User: The target is a DUF2267 domain-containing protein from Alphaproteobacteria.

Target sequence: MTVPMDYLYASRDFRRFLGSVKERAMLATNNQSYAVTRAVLHVFRSHLALRDVLVFAEILPPLLRVTFLEGLGAEHKPIAFPDRQTLLEEVKAVREPHNIAPDSAIDDVAEILRAEIGEATLRRVLGRMPQDAQAYWLAS

Starting nanobody, numbered sequentially along its chain: QLQLVESGGGLVQAGGSMRLSCAASGSLPIPIWGWHRQAPGKQRELVAAIVATVTIYDDSVKGRFTISRDNTKNTVYLQMNSLKVEDTAVYYCARHDVLDEGGTYWGQGTQVTVSS

Predicted starting complex, target first:
């Protein structure tokens, strides 16, 4: 007896995504790629109103969505987006095993996410959000 | 290498309840757990699974069994209520490593015996 097929496909797609991040960010392991990806997603989430968190989650592939929503609770209280350097410092400060985010971390994850879900889809969803949310994922 | 240790099995009267626990020796990304069982002369079958917050049950246990997890203890549980003699089996916990293709870790199994 094996797990459902849709779960196996989601696992394969997730590994492909993390493999691409690993390669682009010059990381050594899938665990490091996961930790960096999670940090980039969670920092983004911490600056979104709850409504926008849920809207953004809808366009994510299944296991990225699970990663994005992990630990979200009733105490979610977003703060306004700071500048890019501060966002990078926040990513590096996420206390997660294997989080060795490079200076390029946000850009690296964003490029792979744009490839995975499509820039048109991202622009459509992010267009309903503050400009700083768009700037997080979209190339200038 | 991840190790899984089941506990909580034993002998119980029909209509009774039992809770199984399975602790993992290490943490993996994405909490994906399963409980399987193997009755004498039968193949191992999925009983329940949890993928993050989504639960899946075999039809024979829906409404009677509940899978849950505690991330802080790296542990999965199976609450079994209204037990029937046909629930008698060796129960195995499973943990899937999404980062490793085909990476499923299995416990050693725990016997559950339901007497009439």
């Amino acid at each position: 007896m094996t797990v459902p097929m849709d779960y196996l496909y989601a696992s394969r797609d997730f590994r492909r995504f993390l493999g691409s991040v690993k390669e682009r960010a010059m990381l050594a392991t899938n665990n490091q790629s996961y930790a960096v990806t999670r940090a980039v997603l969670h920092v983004f989430r911490s600056h979104l109103a709850l409504r926008d968190v849920l809207v953004f989650a809808e366009i994510l592939p299944p296991l990225l969505r699970v990663t994005f929503l992990e630990g979200l609770g009733a105490e979610h209280k977003p703060i306004a987006f700071p500048d890019r350097q501060t966002l990078l410092e926040e990513v590096k400060a996420v206390r997660e095993p294997h989080n060795i985010a490079p200076d390029s971390a946000i850009d690296d994850v964003a490029e792979i996410l744009r490839a995975e879900i499509g820039e048109a889809t991202l622009r459509r969803v992010l267009g309903r959000m503050p400009q700083d949310a768009q700037a997080y994922w979209l190339a200038s | 290498q991840l190790q899984l240790v089941e506990s909580g099995g034993g002998l119980v009267q029909a209509g009774g309840s039992m809770r199984l626990s399975c602790a993992a020796s290490g943490s993996l990304p994405i909490p994906i757990w399963g409980w399987h069982r193997q009755a004498p002369g039968k193949q191992r079958e999925l009983v329940a699974a949890i993928v993050a917050t989504v639960t899946i049950y075999d039809d024979s246990v829906k409404g009677r069994f509940t899978i849950s997890r505690d991330n802080t203890k790296n542990t999965v549980y199976l609450q079994m209520n209204s037990l029937k003699v046909e629930d008698t089996a060796v129960y195995y916990c499973a943990r899937h490593d999404v980062l490793d293709e085909g990476g499923t870790y299995w416990g050693q199994g725990t016997q559950v015996t339901v007497s009439s």

All structures and interface effects here are computed predictions, not measurements.

How does the first candidate, V98Y with D100W, fare?

Reply: Predicted affinity falls. In the binder's CDR3, Val98 rests against target Phe14 and forms a backbone hydrogen bond with target Arg15, which Asp100 only grazes. The candidate has no reliable pose. Two aromatic rings may crowd this spot, but neither can be blamed alone. The start remains the working design.

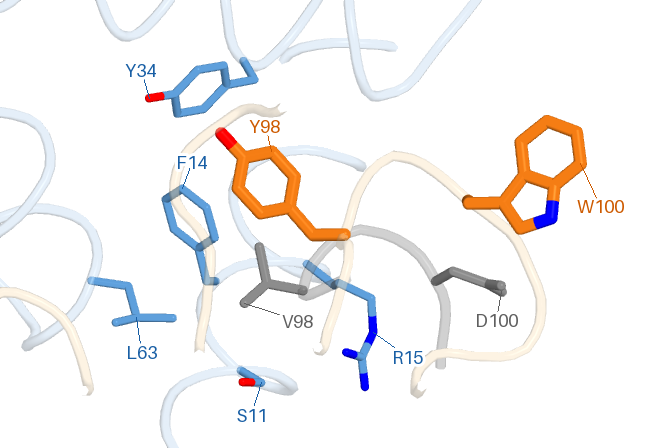
V98Y and D100W laid onto the earlier pose near target Phe14 and Arg15, with old side chains gray, new ones orange and target residues blue. The close-ups each come from a single predicted structure, whose polar contacts are dashed; the discussion ignores those that don't recur across predictions.

User: What about A52L with T104V?

Reply: This pair is expected to reduce affinity and is dropped. Ala52 in CDR2 touches target Val66, while Thr104 in CDR3 has no consistent partner. Leucine might be too long for the space by Val66, though the uncertain pose leaves the cause open.

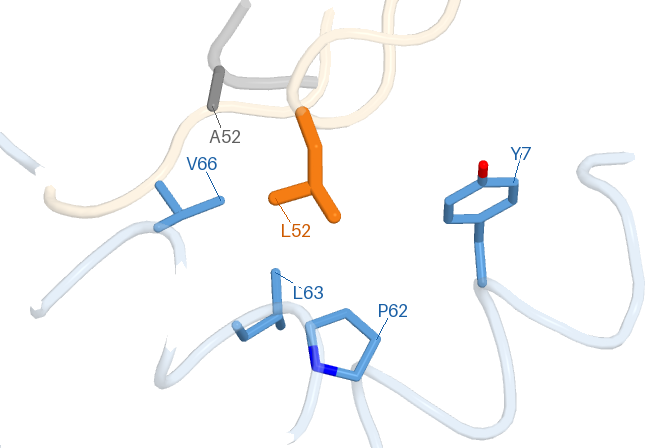
A52L near target Tyr7, Leu63 and Val66.

User: And L99V with D100N?

Reply: Predicted affinity rises. Binder Val99 keeps leucine's contacts with target Asn30 and Asn31, including the backbone hydrogen bond to Asn30, and adds packing against target Leu18 and Tyr34. Binder Asn100 trades aspartate's glancing contact with target Arg15 for a hydrogen bond to Asn31. A compact hydrophobe beside a neutral amide seems to suit this partly polar patch. Both swaps enter the working design.

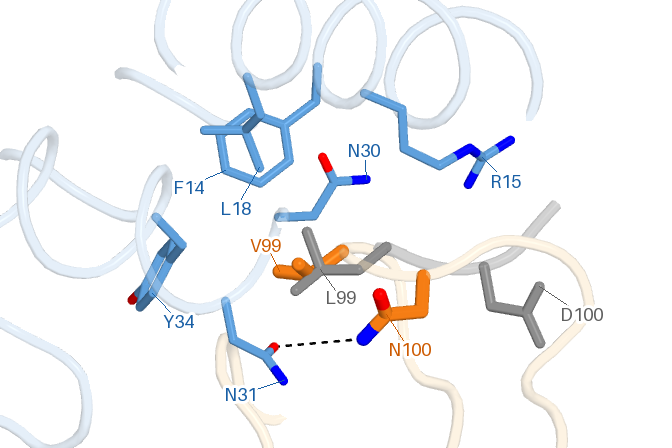
L99V and D100N among target Leu18, Asn30, Asn31 and Tyr34.

User: What does I30N do?

Reply: The candidate is predicted to bind far more weakly. Binder Ile30, in CDR1, sits against target Phe14, Leu63 and Val66. With asparagine there, no dependable pose emerges. An amide probably pays to shed its water and finds little hydrogen bonding among these nonpolar side chains. Ile30 stays.

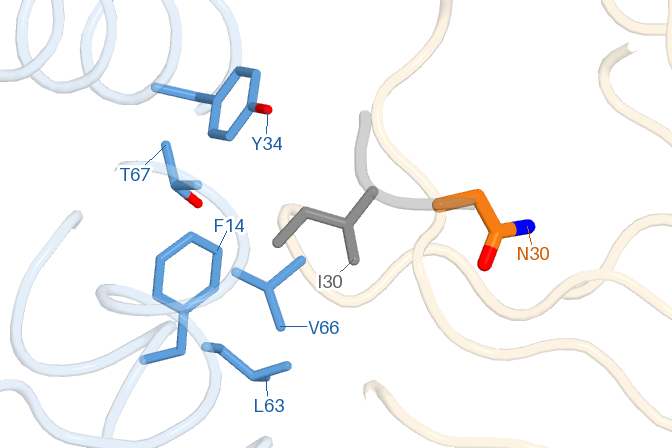
I30N beside target Phe14, Leu63 and Val66.

User: How about I30Y together with V98L?

Reply: Predicted affinity falls sharply, so neither is kept. In the working design, Ile30 and Val98 share target Phe14 and Leu63, and Val98 also reaches target Tyr7. Enlarging both binder residues may overfill that shared space, but the candidate cannot be placed well enough to tell.

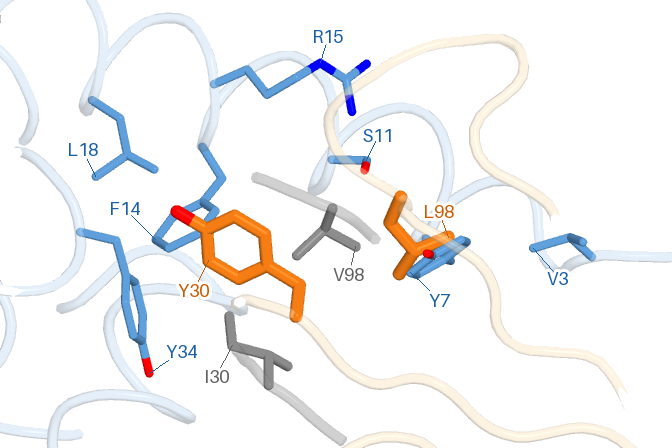
I30Y and V98L overlaid on the earlier pose, near target Tyr7, Phe14 and Tyr34.

User: What happens with V98I alone?

Reply: It underperforms in silico. Binder Ile98 still meets target Phe14 and Leu63 and picks up Ser11, but loses valine's contact with Tyr7 and backbone hydrogen bond to Arg15. Binder Glu101 gains a contact with that arginine, apparently too little to compensate. The extra carbon may nudge the loop out of its hydrogen-bonding position. Val98 is retained.

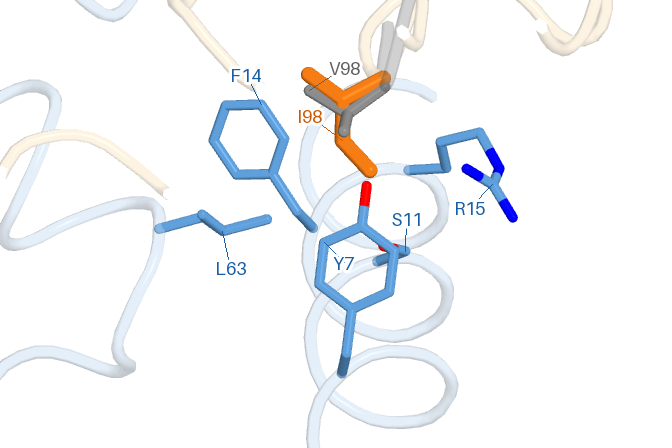
V98I with target Tyr7, Ser11, Phe14, Arg15 and Leu63.

User: And A52V?

Reply: Predicted affinity is essentially unchanged. Valine leans on target Val66 just as alanine does, so its added methyl groups appear to fit without finding a new partner. The working design keeps Ala52.

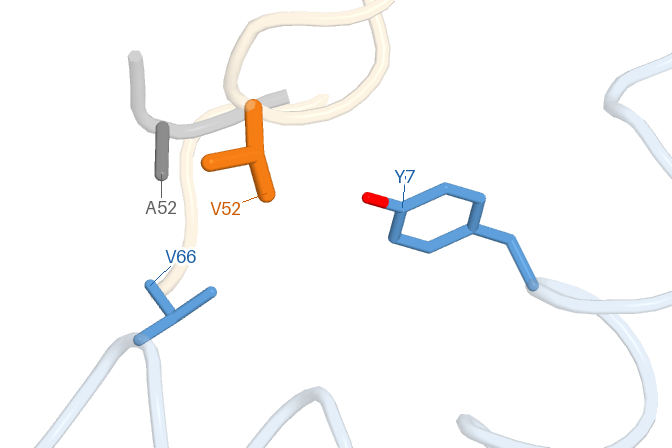
A52V next to target Tyr7 and Val66.

User: What comes of I30W with H96M?

Reply: The pair is predicted to destabilize the complex greatly and is set aside. Tryptophan brings a large double ring to where binder Ile30 meets target Phe14, Leu63 and Val66. Methionine removes the ring of His96, in CDR3, which lies against target Tyr7. Either crowding or lost ring packing could matter, and there is no trustworthy pose to distinguish them.

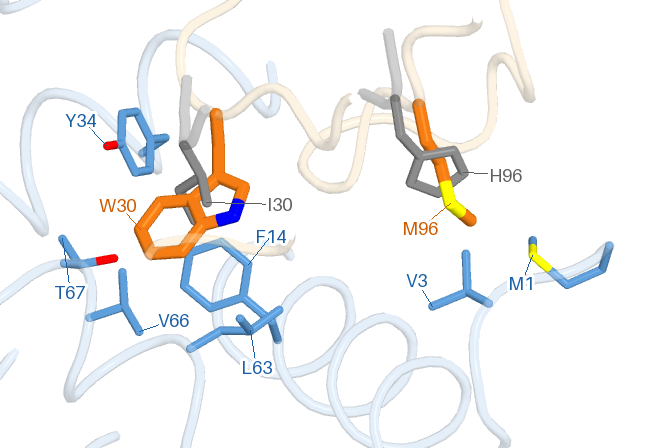
I30W and H96M with target Phe14, Tyr34, Leu63 and Val66.

User: How does H96W with V99N compare?

Reply: It underperforms by a wide margin in silico, and the working design stands. Binder Val99 offers a nonpolar surface to target Leu18 and Tyr34, which asparagine would probably match poorly. Tryptophan may also be too bulky where binder His96 meets target Tyr7. Both ideas are inferences, as the candidate's placement is unresolved.

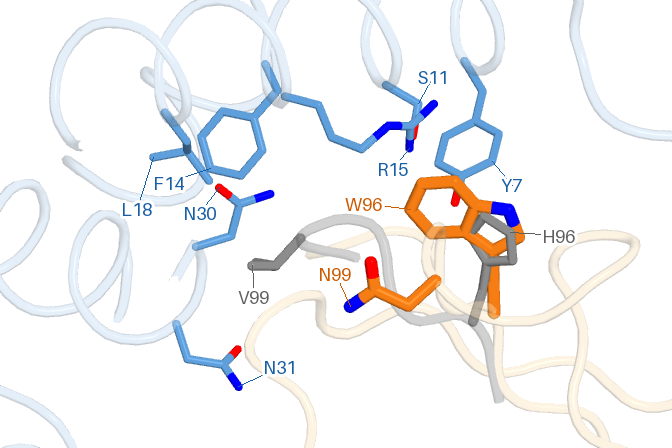
H96W and V99N set onto the earlier pose, with target Tyr7, Leu18, Asn30 and Asn31.

User: What about I30L?

Reply: This candidate is predicted to bind more tightly. Binder Leu30 keeps target Phe14 and exchanges Leu63 and Val66 for Tyr34. Elsewhere, binder Val51 takes over from Ala52 against target Val66, and binder Val99 loses its contact with target Asn31. Leucine and isoleucine are equal in size and similarly hydrophobic, so the gain probably comes from shape, with a branch farther from the backbone fitting the two aromatic rings. Leu30 joins the working design.

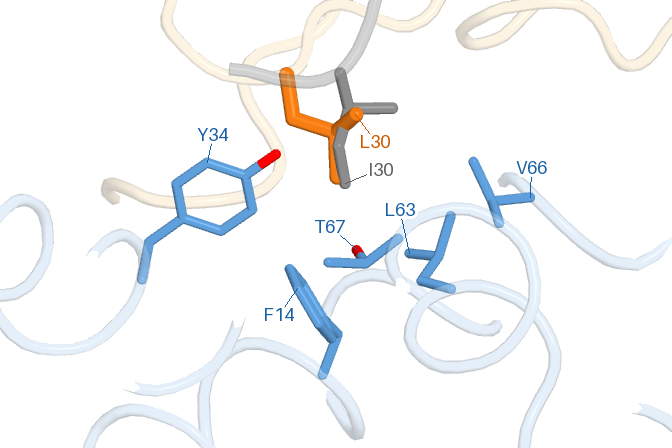
I30L among target Phe14, Tyr34, Leu63 and Val66.

User: And L30G with V99P?

Reply: These swaps are expected to reduce affinity severely, and neither carries forward. Glycine removes the side chain that meets target Phe14 and Tyr34. Proline restricts the backbone and lacks an amide hydrogen, which could disturb the hydrogen bond between binder Val99 and target Asn30. No convincing pose is available to check either explanation.

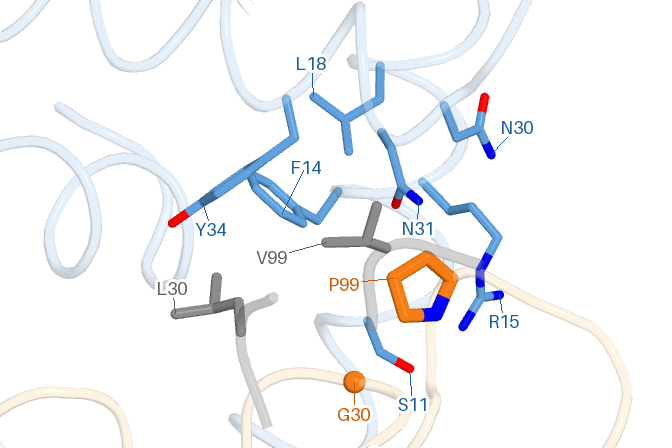
L30G and V99P superimposed on the earlier pose, near target Phe14, Leu18, Asn30 and Tyr34.

User: What does N100D do?

Reply: Predicted affinity falls. Restoring the binder's aspartate reduces the hydrogen bond with target Asn31 to a faint touch. Binder Leu30 gains target Thr67, binder Val99 regains Asn31, and Ala52 replaces Val51 against target Val66, but these shifts do not make up the difference. This isolates a benefit of Asn100, plausibly because its amide can donate a hydrogen bond and a carboxylate cannot. Asn100 stays.

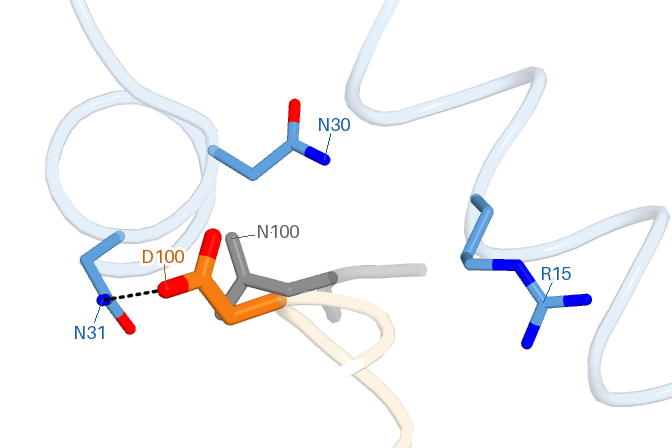
N100D beside target Arg15, Asn30 and Asn31.

User: How about A52L with N100F?

Reply: The candidate is predicted to bind much more weakly and is discarded. Binder Ala52 now only brushes target Val66, while phenylalanine cannot reproduce the side-chain hydrogen bond from binder Asn100 to target Asn31. That loss would agree with N100D, but the pose is uncertain and leucine may contribute too.

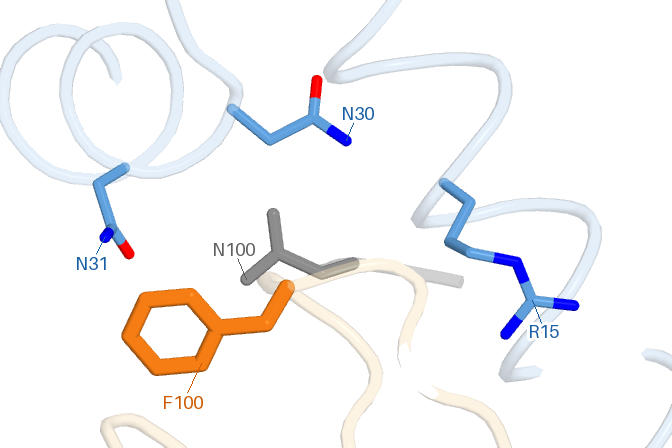
N100F near target Arg15, Asn30 and Asn31.

User: And E101T?

Reply: This swap is expected to enhance affinity. Glu101 in CDR3 lies against target Arg15, whereas the shorter, neutral threonine hardly reaches it. The contacts do not explain the gain, especially as an acid near arginine would usually look favorable. Thr101 becomes part of the working design.

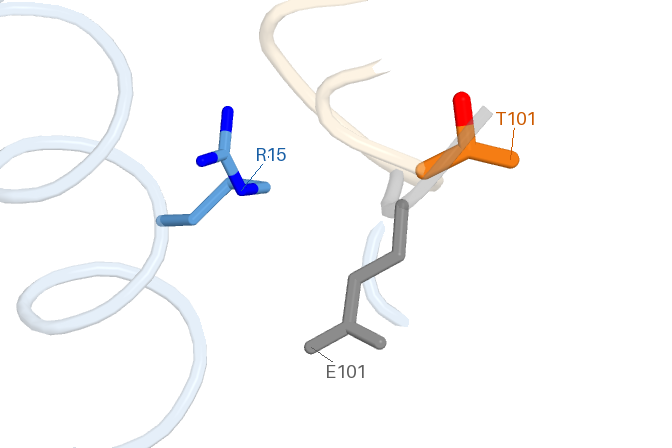
E101T beside target Arg15.

User: What happens with D97P?

Reply: Predicted affinity falls steeply, so Asp97 remains. This CDR3 residue only skims target Arg15, yet the proline candidate has no credible pose. Proline may distort the loop that presents binder Val98, Val99 and Asn100, or the aspartate may help hold that loop in shape.

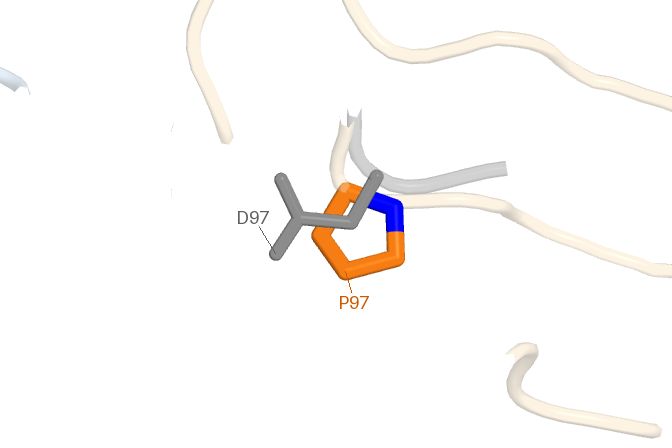
D97P, with no target residue close enough to be drawn.

User: Which design comes out best, and what does this target want?

Reply: The best carries I30L, L99V, D100N and E101T. It far outperforms the start in silico, though confidence in its modelled interface is moderate.

Its sequence is: QLQLVESGGGLVQAGGSMRLSCAASGSLPLPIWGWHRQAPGKQRELVAAIVATVTIYDDSVKGRFTISRDNTKNTVYLQMNSLKVEDTAVYYCARHDVVNTGGTYWGQGTQVTVSS

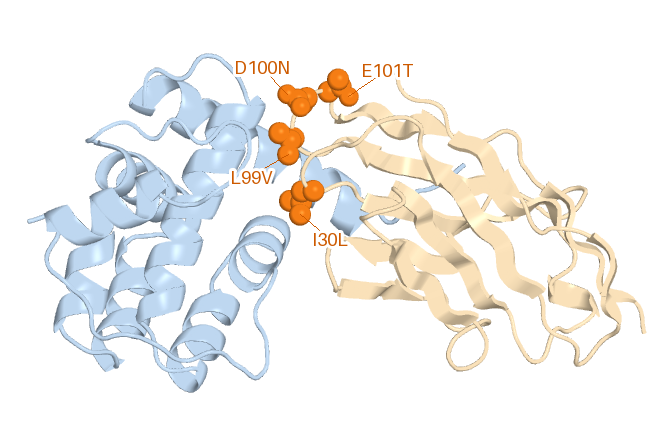
The whole final complex, with the target pale blue, the binder pale orange and side chains that differ from the start as orange spheres.

The predictions favor medium-sized aliphatic side chains against the target's helical surface. At binder position 30, leucine is preferred to isoleucine and meets target Phe14 and Tyr34. At 98, valine is preferred to isoleucine, touching target Phe14 and Leu63 while its backbone bonds to Arg15. Binder Val99 covers target Leu18 and Tyr34 and bonds to Asn30, although its benefit is never tested alone. Beside this core, the predictions favor an amide at 100 to pair with target Asn31, and threonine over glutamate at 101.

Around these, binder Pro29 meets target Tyr34, binder Ile32 meets target Tyr7, and binder Val51 and Val54 share target Val66, all without being varied. In the final model, binder His96 hydrogen-bonds to target Ser11, and binder Ala52, where valine makes little difference, touches target Glu70.

The clearest things the predictions disfavor in the binder are asparagine at 30, proline at 97, extra bulk at 98 and aspartate at 100. Aromatic swaps at 30, 96, 98 or 100, glycine at 30, leucine at 52, methionine at 96, and asparagine or proline at 99 also accompany lower predicted affinity, but only in pairs, so their individual costs remain uncertain.